# Shaping a minibinder against phosphoglycerate mutase

The starting design is a 77-residue minibinder that rests helix 1, strand 4 and nearby loops against its target, a phosphoglycerate mutase from Alphaproteobacteria. All structures and effects described here come from computation, not from experiment.

Target sequence: MTSSHAQKLLTFIRHAPSEPSGFLYGRYDADIGAIAPDTISFLRAQITKDSVIICSPATRCQKTCDAVLSNAYPRQTHDALWEQSFGTWDGTAFSQLPDIGNLTGEALADFTPPDGESFSDLCRRVHPIIENICLNETAQNITFFVHAGVIRAALSLAFSSHISALTCEIDPVSVTKLRYLGEPGFSVASVNRTALK

Starting binder: MRERLILRLRHLFDPSKYLEAFVDDDGEIIVRYRDMEMRFDADGMDPREFLKRQRGKLRYIFIISGYVRFFEQLEER

Predicted starting complex, target first:
């Protein structure tokens, strides 16, 4: 019940590719490689001048933000915006992961790696922080530098279905936009836009 | 070390996206898609047959990496 319930545009940027490639990073803190100038220009153009900037603590998100905006540009960092934990699988080469079979729908969303999170768990962690930011932040434009899983979790607020959100493709350095509408909730403005076209 | 292309699959809706698989001189299979590279020891199996057996693992890996639509095409083959 605050004046901050006004409509907001939420811009979600997935971090640049992690280095080295071929690993499931999750909560393992990985670095990024260089980002192409055309990609930086595209991402910068997607961010309104007065946007509040919010980042995952992950190095890959922080450094993507630094490359797109100066590190002097103010930002908030929220631990709840970390990527899905894959538990004991974090930091493991993809080729070495076990085969979990051909899971779909609810079974896929609820699958939990040993000592990790399911995608459903990720949504439960991410939804309150996004809702609280929308309720408490006075700025109308908010930009997030986050992870593919977190962006899918945000989309699931608009879909009212985290299972459906798993069908969304979220490329590295892509832009996804939601609108917070207050009482009606969230709407999807665009998904997975990239500089390539 | 040289890599020989085994197969290339084009994304149905985005012509700039390819899944490519190679075999190197040591008999390892290399799968590449966008920012991802994976290496498998086929243990002497025919590379195409080996990759068919990895479909479930590859599907999950692509999904958690933010890629779904291309992988759906592979299952239709």
């Amino acid at each position: 019940m605050t004046s901050s319930h006004a409509q907001k545009l939420l811009t979600f940027i997935r971090h640049a590719p992690s280095e080295p490639s071929g690993f499931l990073y999750g909560r393992y803190d990985a670095d990024i490689g260089a980002i192409a100038p055309d990609t930086i220009s595209f991402l910068r153009a997607q961010i309104t001048k007065d946007s509040v900037i919010i980042c995952s603590p992950a190095t890959r998100c922080q450094k993507t933000c630094d490359a797109v905006l100066s590190n002097a540009y103010p930002r908030q960092t929220h631990d709840a915006l970390w990527e899905q934990s894959f538990g004991t699988w974090d930091g493991t080469a993809f080729s070495q992961l076990p085969d979990i079979g051909n899971l779909t729908g609810e079974a896929l969303a609820d699958f939990t790696p040993p000592d990790g999170e399911s995608f459903s768990d990720l949504c439960r962690r991410v939804h309150p922080i996004i809702e609280n930011i929308c309720l408490n932040e006075t700025a109308q434009n908010i930009t997030f530098f986050v992870h593919a899983g977190v962006i899918r979790a945000a989309l699931s607020l608009a879909f009212s279905s985290h299972i459906s959100a798993l069908t969304c493709e979220i490329d590295p350095v892509s832009v996804t936009k939601l609108r917070y509408l207050g009482e009606p909730g969230f709407s999807v403005a665009s998904v997975n836009r990239t500089a390539l076209k | 070390m040289r890599e020989r292309l085994i197969l290339r699959l084009r994304h149905l809706f985005d012509p700039s996206k390819y899944l490519e698989a190679f075999v190197d001189d040591d008999g390892e299979i290399i799968v590449r898609y966008r920012d991802m590279e994976m290496r498998f020891d086929a243990d002497g199996m025919d590379p195409r047959e080996f990759l068919k057996r990895q479909r479930g693992k590859l599907r999950y890996i692509f999904i958690i990496s933010g890629y779904v639509r291309f992988f759906e095409q592979l299952e239709e083959r």

Residues belong to the binder unless assigned to the target. On the helix, Tyr60 nestles among target Trp89, Ile100, Leu108 and Phe111, and Ile64 meets target Leu24 and Phe86. Ile61 joins the strand's Met36 and Met38 around target Phe94, while the loop after the helix runs along target Glu169 to Pro172.

Each step makes substitutions in the best design so far, called the reference, and is compared with it.

## The ends of the helix and strand 4

Step 1. What do Ile64→Met, late in the helix, and Tyr67→Ile, in the following loop, do?

Result: Computed binding goes down sharply, and the reference stands. Ile64 lay against target Leu24 and Phe86, and Tyr67 against target Asp171 and Pro172. The variant cannot be placed reliably, so its contacts are unknown; either change of shape might spoil the fit.

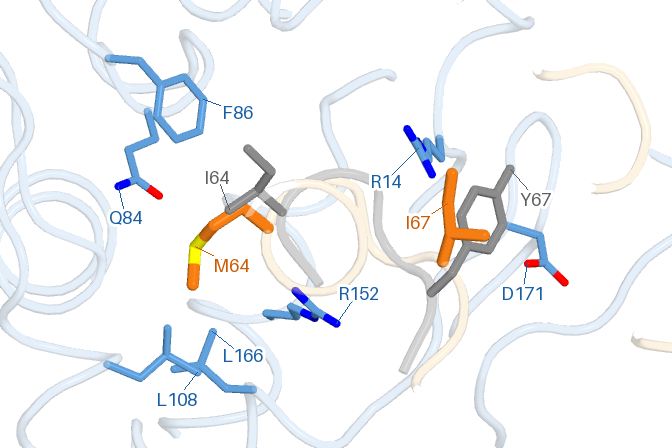
Ile64→Met and Tyr67→Ile, with old side chains gray, new ones orange and target residues, including Phe86, Arg152 and Asp171, blue. Only one of the repeated predictions is pictured each time, with dashes for its possible hydrogen bonds; the text counts only contacts that most of the models share.

Step 2. What follows from Met38→Ile on the strand and Gly56→Tyr on the helix?

Result: The pair is predicted to boost binding and becomes the reference. Ile38 keeps methionine's contact with target Phe94 and adds target Ser95. Gly56 only grazed the target, whereas Tyr56 lies on target Gly101 and Asn102. Both plausibly bury more surface, though their shares cannot be separated.

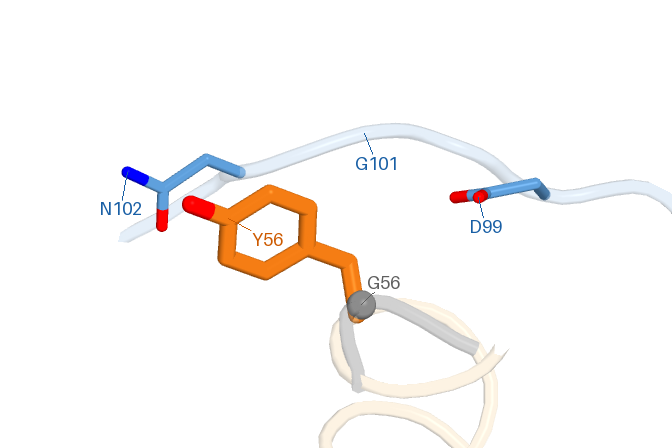
Gly56→Tyr beside target Asp99, Gly101 and Asn102.

Step 3. How does the strand take Ile38→Arg and Arg39→Asn?

Result: The change is computed to be strongly unfavorable and is dropped. Ile38 touched target Phe94 and Ser95, and the Arg39 backbone hydrogen-bonded to that serine. No dependable arrangement emerges for the variant, but a charged group may be poorly suited to packing against the target's phenyl ring.

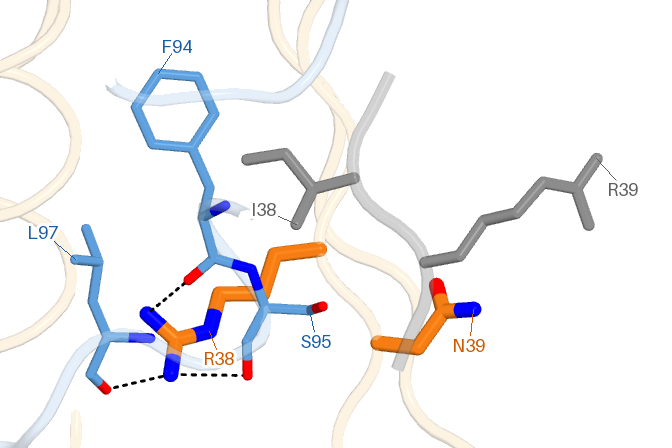
Ile38→Arg and Arg39→Asn near target Phe94, Ser95 and Leu97.

Step 4. What about Arg34→Met, in the loop before the strand, with Met36→Leu on the strand itself?

Result: Computed binding goes up, and both substitutions are carried forward. Met34 trades arginine's salt bridge with target Asp171 for simple packing, and Leu36 still meets target Phe94. Lys17 also loses its salt bridge to target Glu169, so the contacts offer no clear reason for the gain.

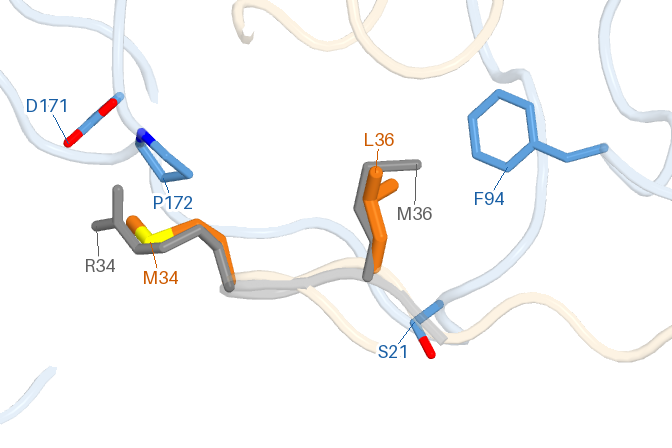
Arg34→Met and Met36→Leu with target Ser21, Phe94, Asp171 and Pro172.

## The helix face and the entry to the strand

Step 5. What happens with Tyr60→Lys and Ser65→Trp, both on the helix?

Result: They are predicted to diminish binding greatly, and neither is kept. Lys60 still touches target Ile100 and reaches target Leu97 and Pro98, but gives up tyrosine's contacts with target Trp89, Leu108 and Phe111. Trp65 meets target Leu24 and Phe94, while its backbone hydrogen bond moves from target Arg14 to Arg152. Gly66 loses its backbone pairing with target Ile170. An underfilled hydrophobic pocket and a displaced loop are both plausible costs.

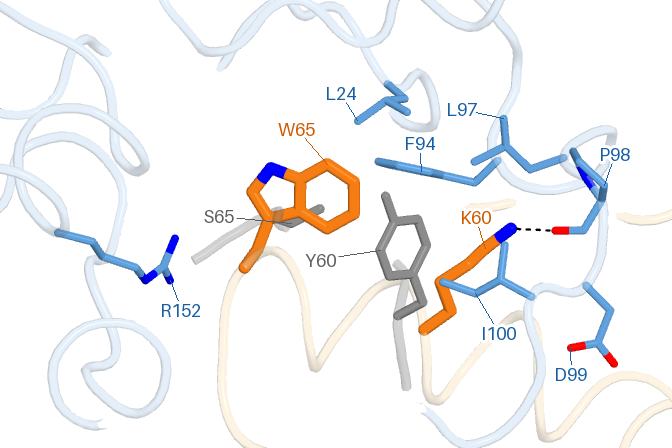
Tyr60→Lys and Ser65→Trp amid target Leu24, Phe94, Pro98, Ile100 and Arg152.

Step 6. How do Glu37→Thr on the strand and Ile63→Leu on the helix fare?

Result: Computed binding is essentially unchanged, and the reference stays. Leu63 reproduces isoleucine's packing against target Leu108 and its backbone hydrogen bond to target Arg152. Thr37 forms backbone hydrogen bonds with target Ser21 and Gly22, which Glu37 only brushed, without evident benefit.

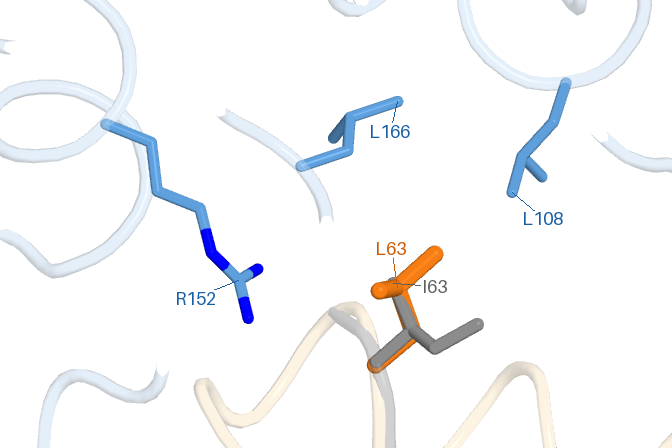
Ile63→Leu next to target Leu108, Arg152 and Leu166.

Step 7. What comes of Met34→Arg and Asp35→Gln in the loop before the strand?

Result: Computed binding goes down, so the pair is set aside. Arg34 recovers its salt bridge with target Asp171. Gln35, like aspartate, rests on target Pro17 and Pro172, and it adds a backbone hydrogen bond to target Ser21. These contacts do not explain the decline, although together with step 4 it hints that methionine suits position 34 better.

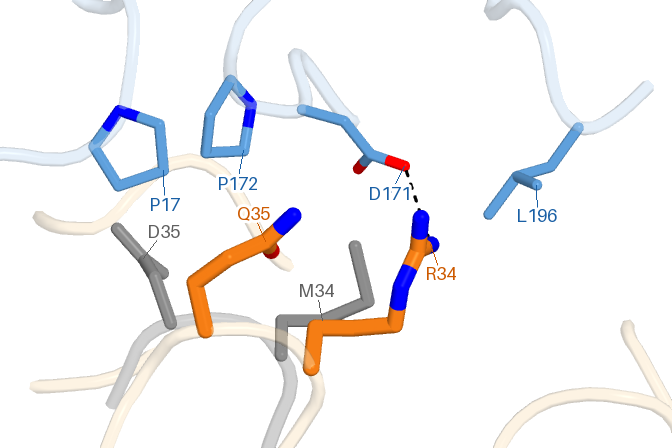
Met34→Arg and Asp35→Gln near target Pro17, Asp171 and Pro172.

Step 8. What if Glu37→Thr on the strand is paired with Tyr56→Leu on the helix?

Result: The combination is computed to be about neutral and is not adopted. Leu56 covers target Gly101 and Asn102 as tyrosine did, suggesting that this spot does not require a ring. Thr37 again makes a backbone hydrogen bond to target Ser21.

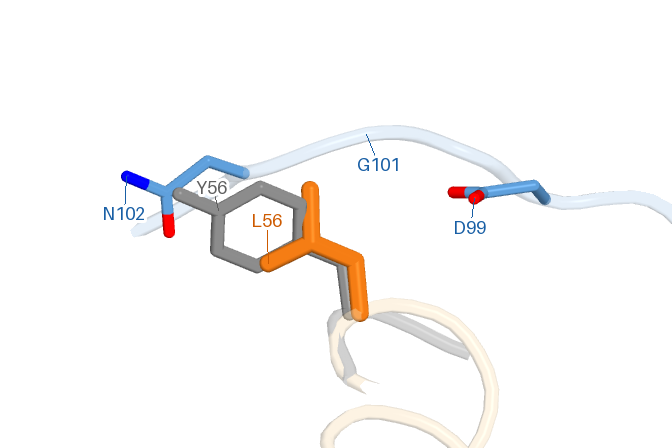
Tyr56→Leu beside target Asp99, Gly101 and Asn102.

## Position 56 and the loop after the helix

Step 9. What is the effect of Tyr56→Arg on the helix and Tyr67→Glu in the loop?

Result: These substitutions are predicted to diminish binding, and the reference holds. Arg56 retains the contacts with target Gly101 and Asn102 and adds a salt bridge to target Asp99. Glu67, however, loses tyrosine's packing on target Pro172 and brings negative charge near target Glu169 and Asp171. Repulsion may outweigh the new bridge.

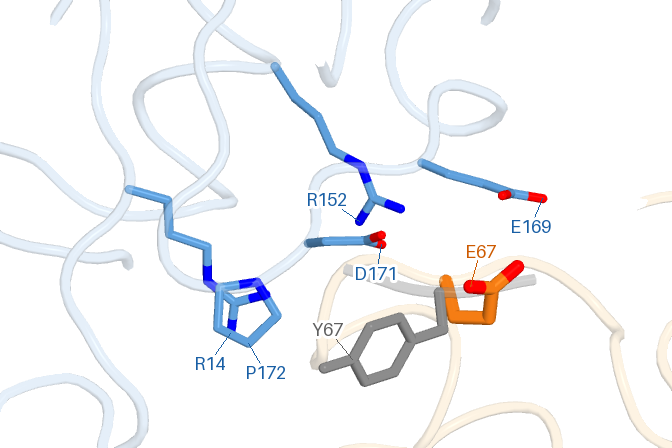
Tyr67→Glu with target Arg152, Glu169, Asp171 and Pro172.

Step 10. How do the same positions respond to Tyr56→His and Tyr67→Asp?

Result: Computed binding goes down, and both tyrosines stay. His56 preserves the contacts with target Gly101 and Asn102. Asp67 leaves target Pro172 and sits near acidic target Glu169 and Asp171, while Val68 loses contact with that glutamate. Two acids at position 67 now point toward charge repulsion, though neither is tested alone.

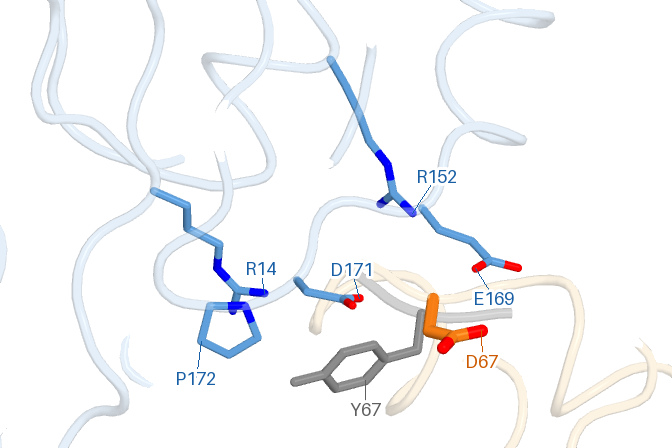
Tyr67→Asp with target Arg152, Glu169, Asp171 and Pro172.

## Around target Phe94 and the flanking loops

Step 11. What do Ile38→Tyr on the strand and Lys57→Arg on the helix bring?

Result: The pair is computed to be highly unfavorable and is discarded. Arg57 keeps lysine's hydrogen bonds to the backbone of target Ser95 and Leu97 and its contact with target Asp99. Tyr38 meets target Phe94 but no longer target Ser95, and Leu36 loses its hold on that phenylalanine. The larger ring may crowd this cluster.

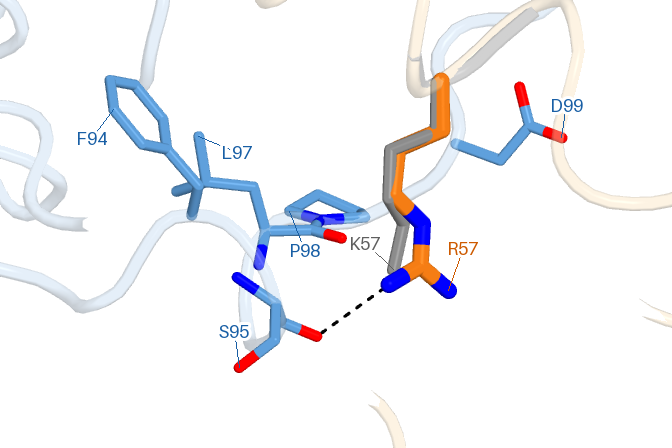
Lys57→Arg alongside target Ser95, Leu97 and Asp99.

Step 12. Where do Asp35→Pro, before the strand, and Ile61→Glu, on the helix, lead?

Result: Computed binding goes down steeply, leaving the reference in place. Asp35 touched target Pro17 and Pro172, and Ile61 touched target Phe94. The variant's placement is too uncertain to read. Burying a carboxylate beside a hydrophobic ring could be costly, as could constraining the loop with proline.

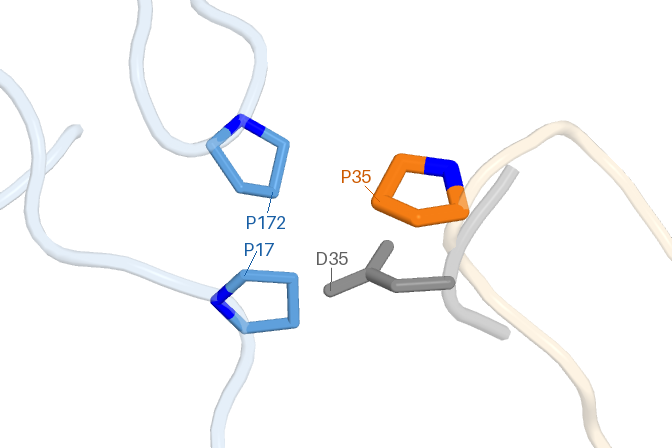
Asp35→Pro near target Pro17 and Pro172.

Step 13. What happens with Lys57→Met on the helix and Gly66→Ile just past its end?

Result: They are predicted to diminish binding severely and are dropped. No trustworthy complex is obtained, so only the old contacts offer clues. Methionine cannot donate lysine's hydrogen bonds to the backbone of target Ser95 and Leu97. Isoleucine may also obstruct the close approach that lets Gly66 pair with the backbone of target Ile170.

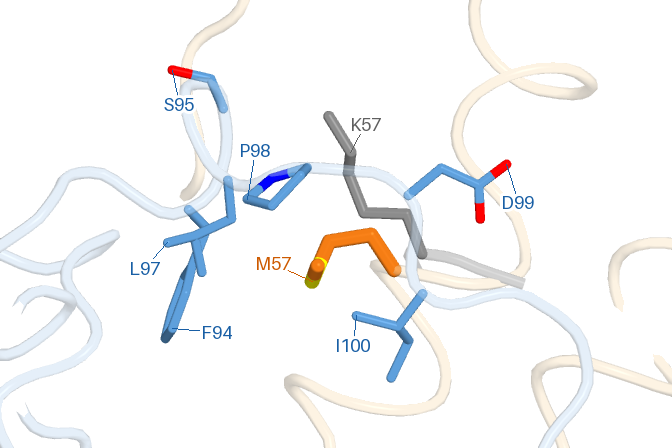
Lys57→Met alongside target Ser95, Leu97 and Asp99.

Step 14. How does the design respond to Met34→Leu, before the strand, and Tyr60→Arg, on the helix?

Result: Computed binding goes far down, and neither is retained. Leu34 scarcely reaches target Asp171, where methionine rested. Arg60 hydrogen-bonds to the backbone of target Pro98 and keeps target Ile100, but abandons target Trp89, Leu108 and Phe111. The resemblance to step 5 suggests that this pocket prefers an aromatic ring to a flexible, charged chain.

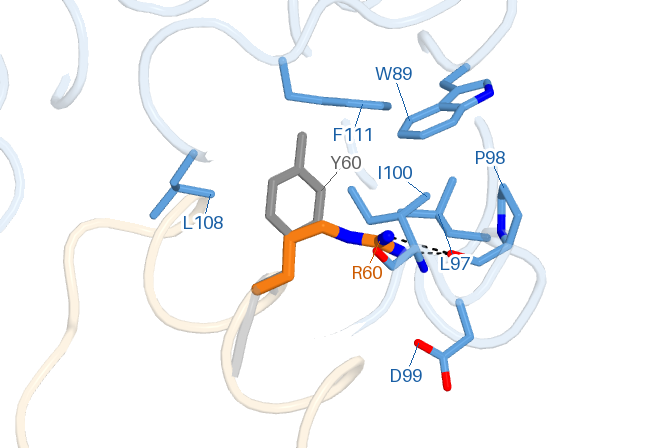
Tyr60→Arg among target Trp89, Pro98, Ile100, Leu108 and Phe111.

## The polar side of the helix and the outer loops

Step 15. What results from Lys17→Arg in an early loop and Arg59→Gln on the helix?

Result: Predicted binding stays about level, and the reference is unchanged. Arg17 keeps the salt bridge to target Asp171 but approaches positively charged target Lys197. Gln59 holds the hydrogen bond to target Asn102 and loses the one to the backbone of target Leu103, which therefore seems dispensable.

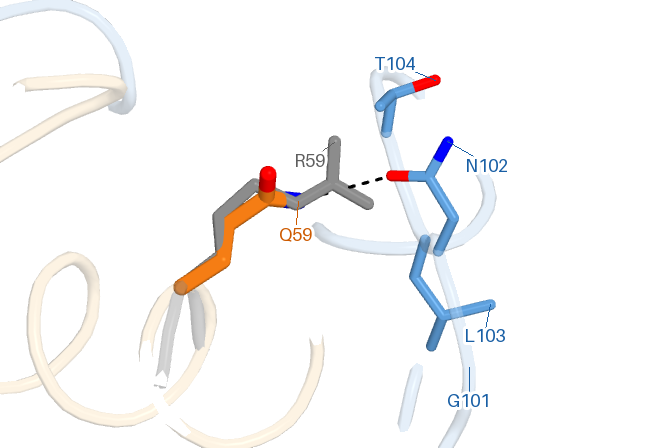
Arg59→Gln beside target Gly101, Asn102, Leu103 and Thr104.

Step 16. What do the helix substitutions Tyr56→Leu and Lys57→Arg do together?

Result: Computed binding hardly moves, so the reference remains. Leu56 still covers target Gly101 and Asn102. Arg57 keeps the hydrogen bonds to the backbone of target Ser95 and Leu97, though not the contact with target Asp99. Since arginine is tolerated here, Ile38→Tyr is the likelier cause of the loss in step 11.

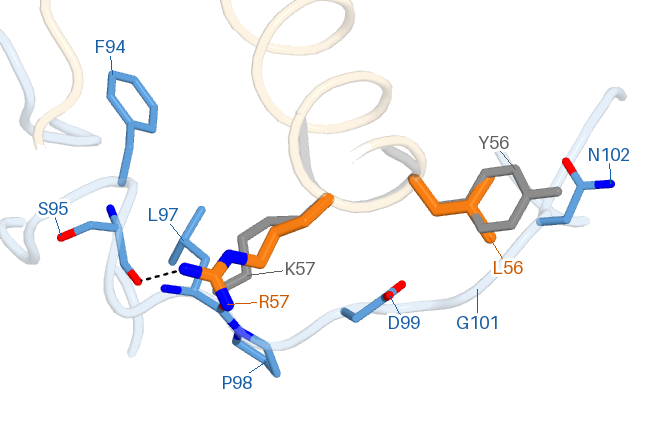
Tyr56→Leu and Lys57→Arg with target Ser95, Leu97, Asp99, Gly101 and Asn102.

Step 17. What about Phe13→Lys in an early loop and Arg69→Phe in the loop after the helix?

Result: The pair is predicted to boost binding and becomes the reference. Neither position touches the target consistently, before or after. Elsewhere, Lys17 regains its salt bridge to target Glu169 and Val68 reaches target Thr167. Each contact also appears in a neutral variant, so the gain remains largely unexplained.

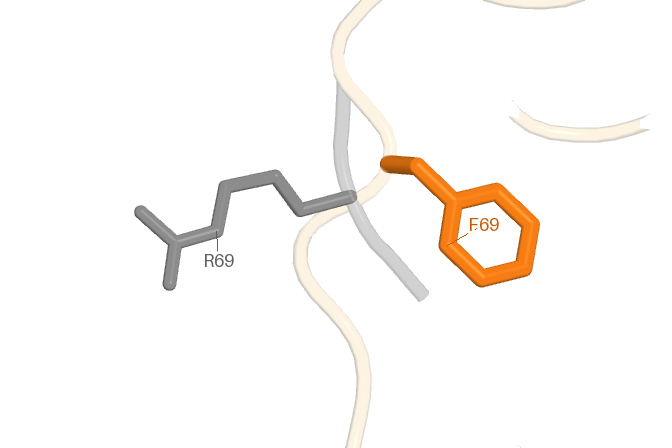
Arg69→Phe, with no target residue near enough to be drawn.

## The whole interface

The best design overall comes from step 17 and carries Phe13→Lys, Arg34→Met, Met36→Leu, Met38→Ile, Gly56→Tyr and Arg69→Phe. Its computed binding is far above that of the starting design, and its interface is modelled with confidence.

Final binder: MRERLILRLRHLKDPSKYLEAFVDDDGEIIVRYMDLEIRFDADGMDPREFLKRQRYKLRYIFIISGYVFFFEQLEER

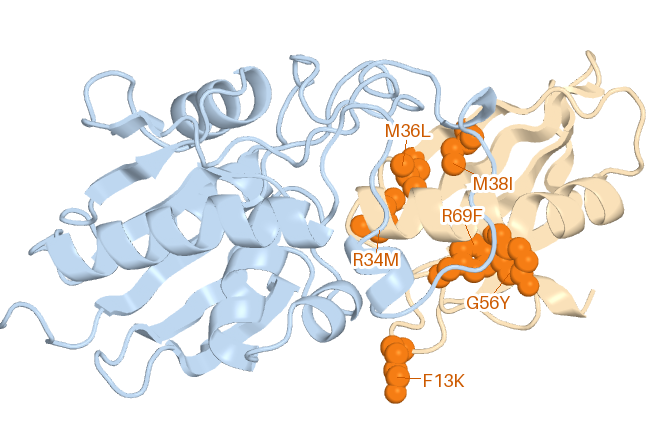
The final complex, with the target pale blue, the binder pale orange and side chains that differ from the start as orange spheres.

Because substitutions come in pairs, preferences at single positions are inferences. The predictions favor a hydrophobic center: an aromatic ring at binder position 60 against target Trp89, Ile100, Leu108 and Phe111, and aliphatic side chains at 36, 38, 61 and 64 around target Phe94.

Around that center, they favor tyrosine or leucine at 56, a long hydrogen-bond donor such as lysine or arginine at 57, and probably methionine at 34. Where the helix ends, they favor keeping the small Ser65 and Gly66, whose backbones bond to the target, and Tyr67 against target Pro172. Binder positions 17, 37, 59 and 63 appear more forgiving.

The predictions disfavor charge at binder positions 38, 60 and 61, added bulk at 38, 65 and 66, and an acid at 67 beside target Glu169 and Asp171. Extra salt bridges and hydrogen bonds at the rim do not reliably raise computed binding, so the favored designs are those that keep the central packing intact.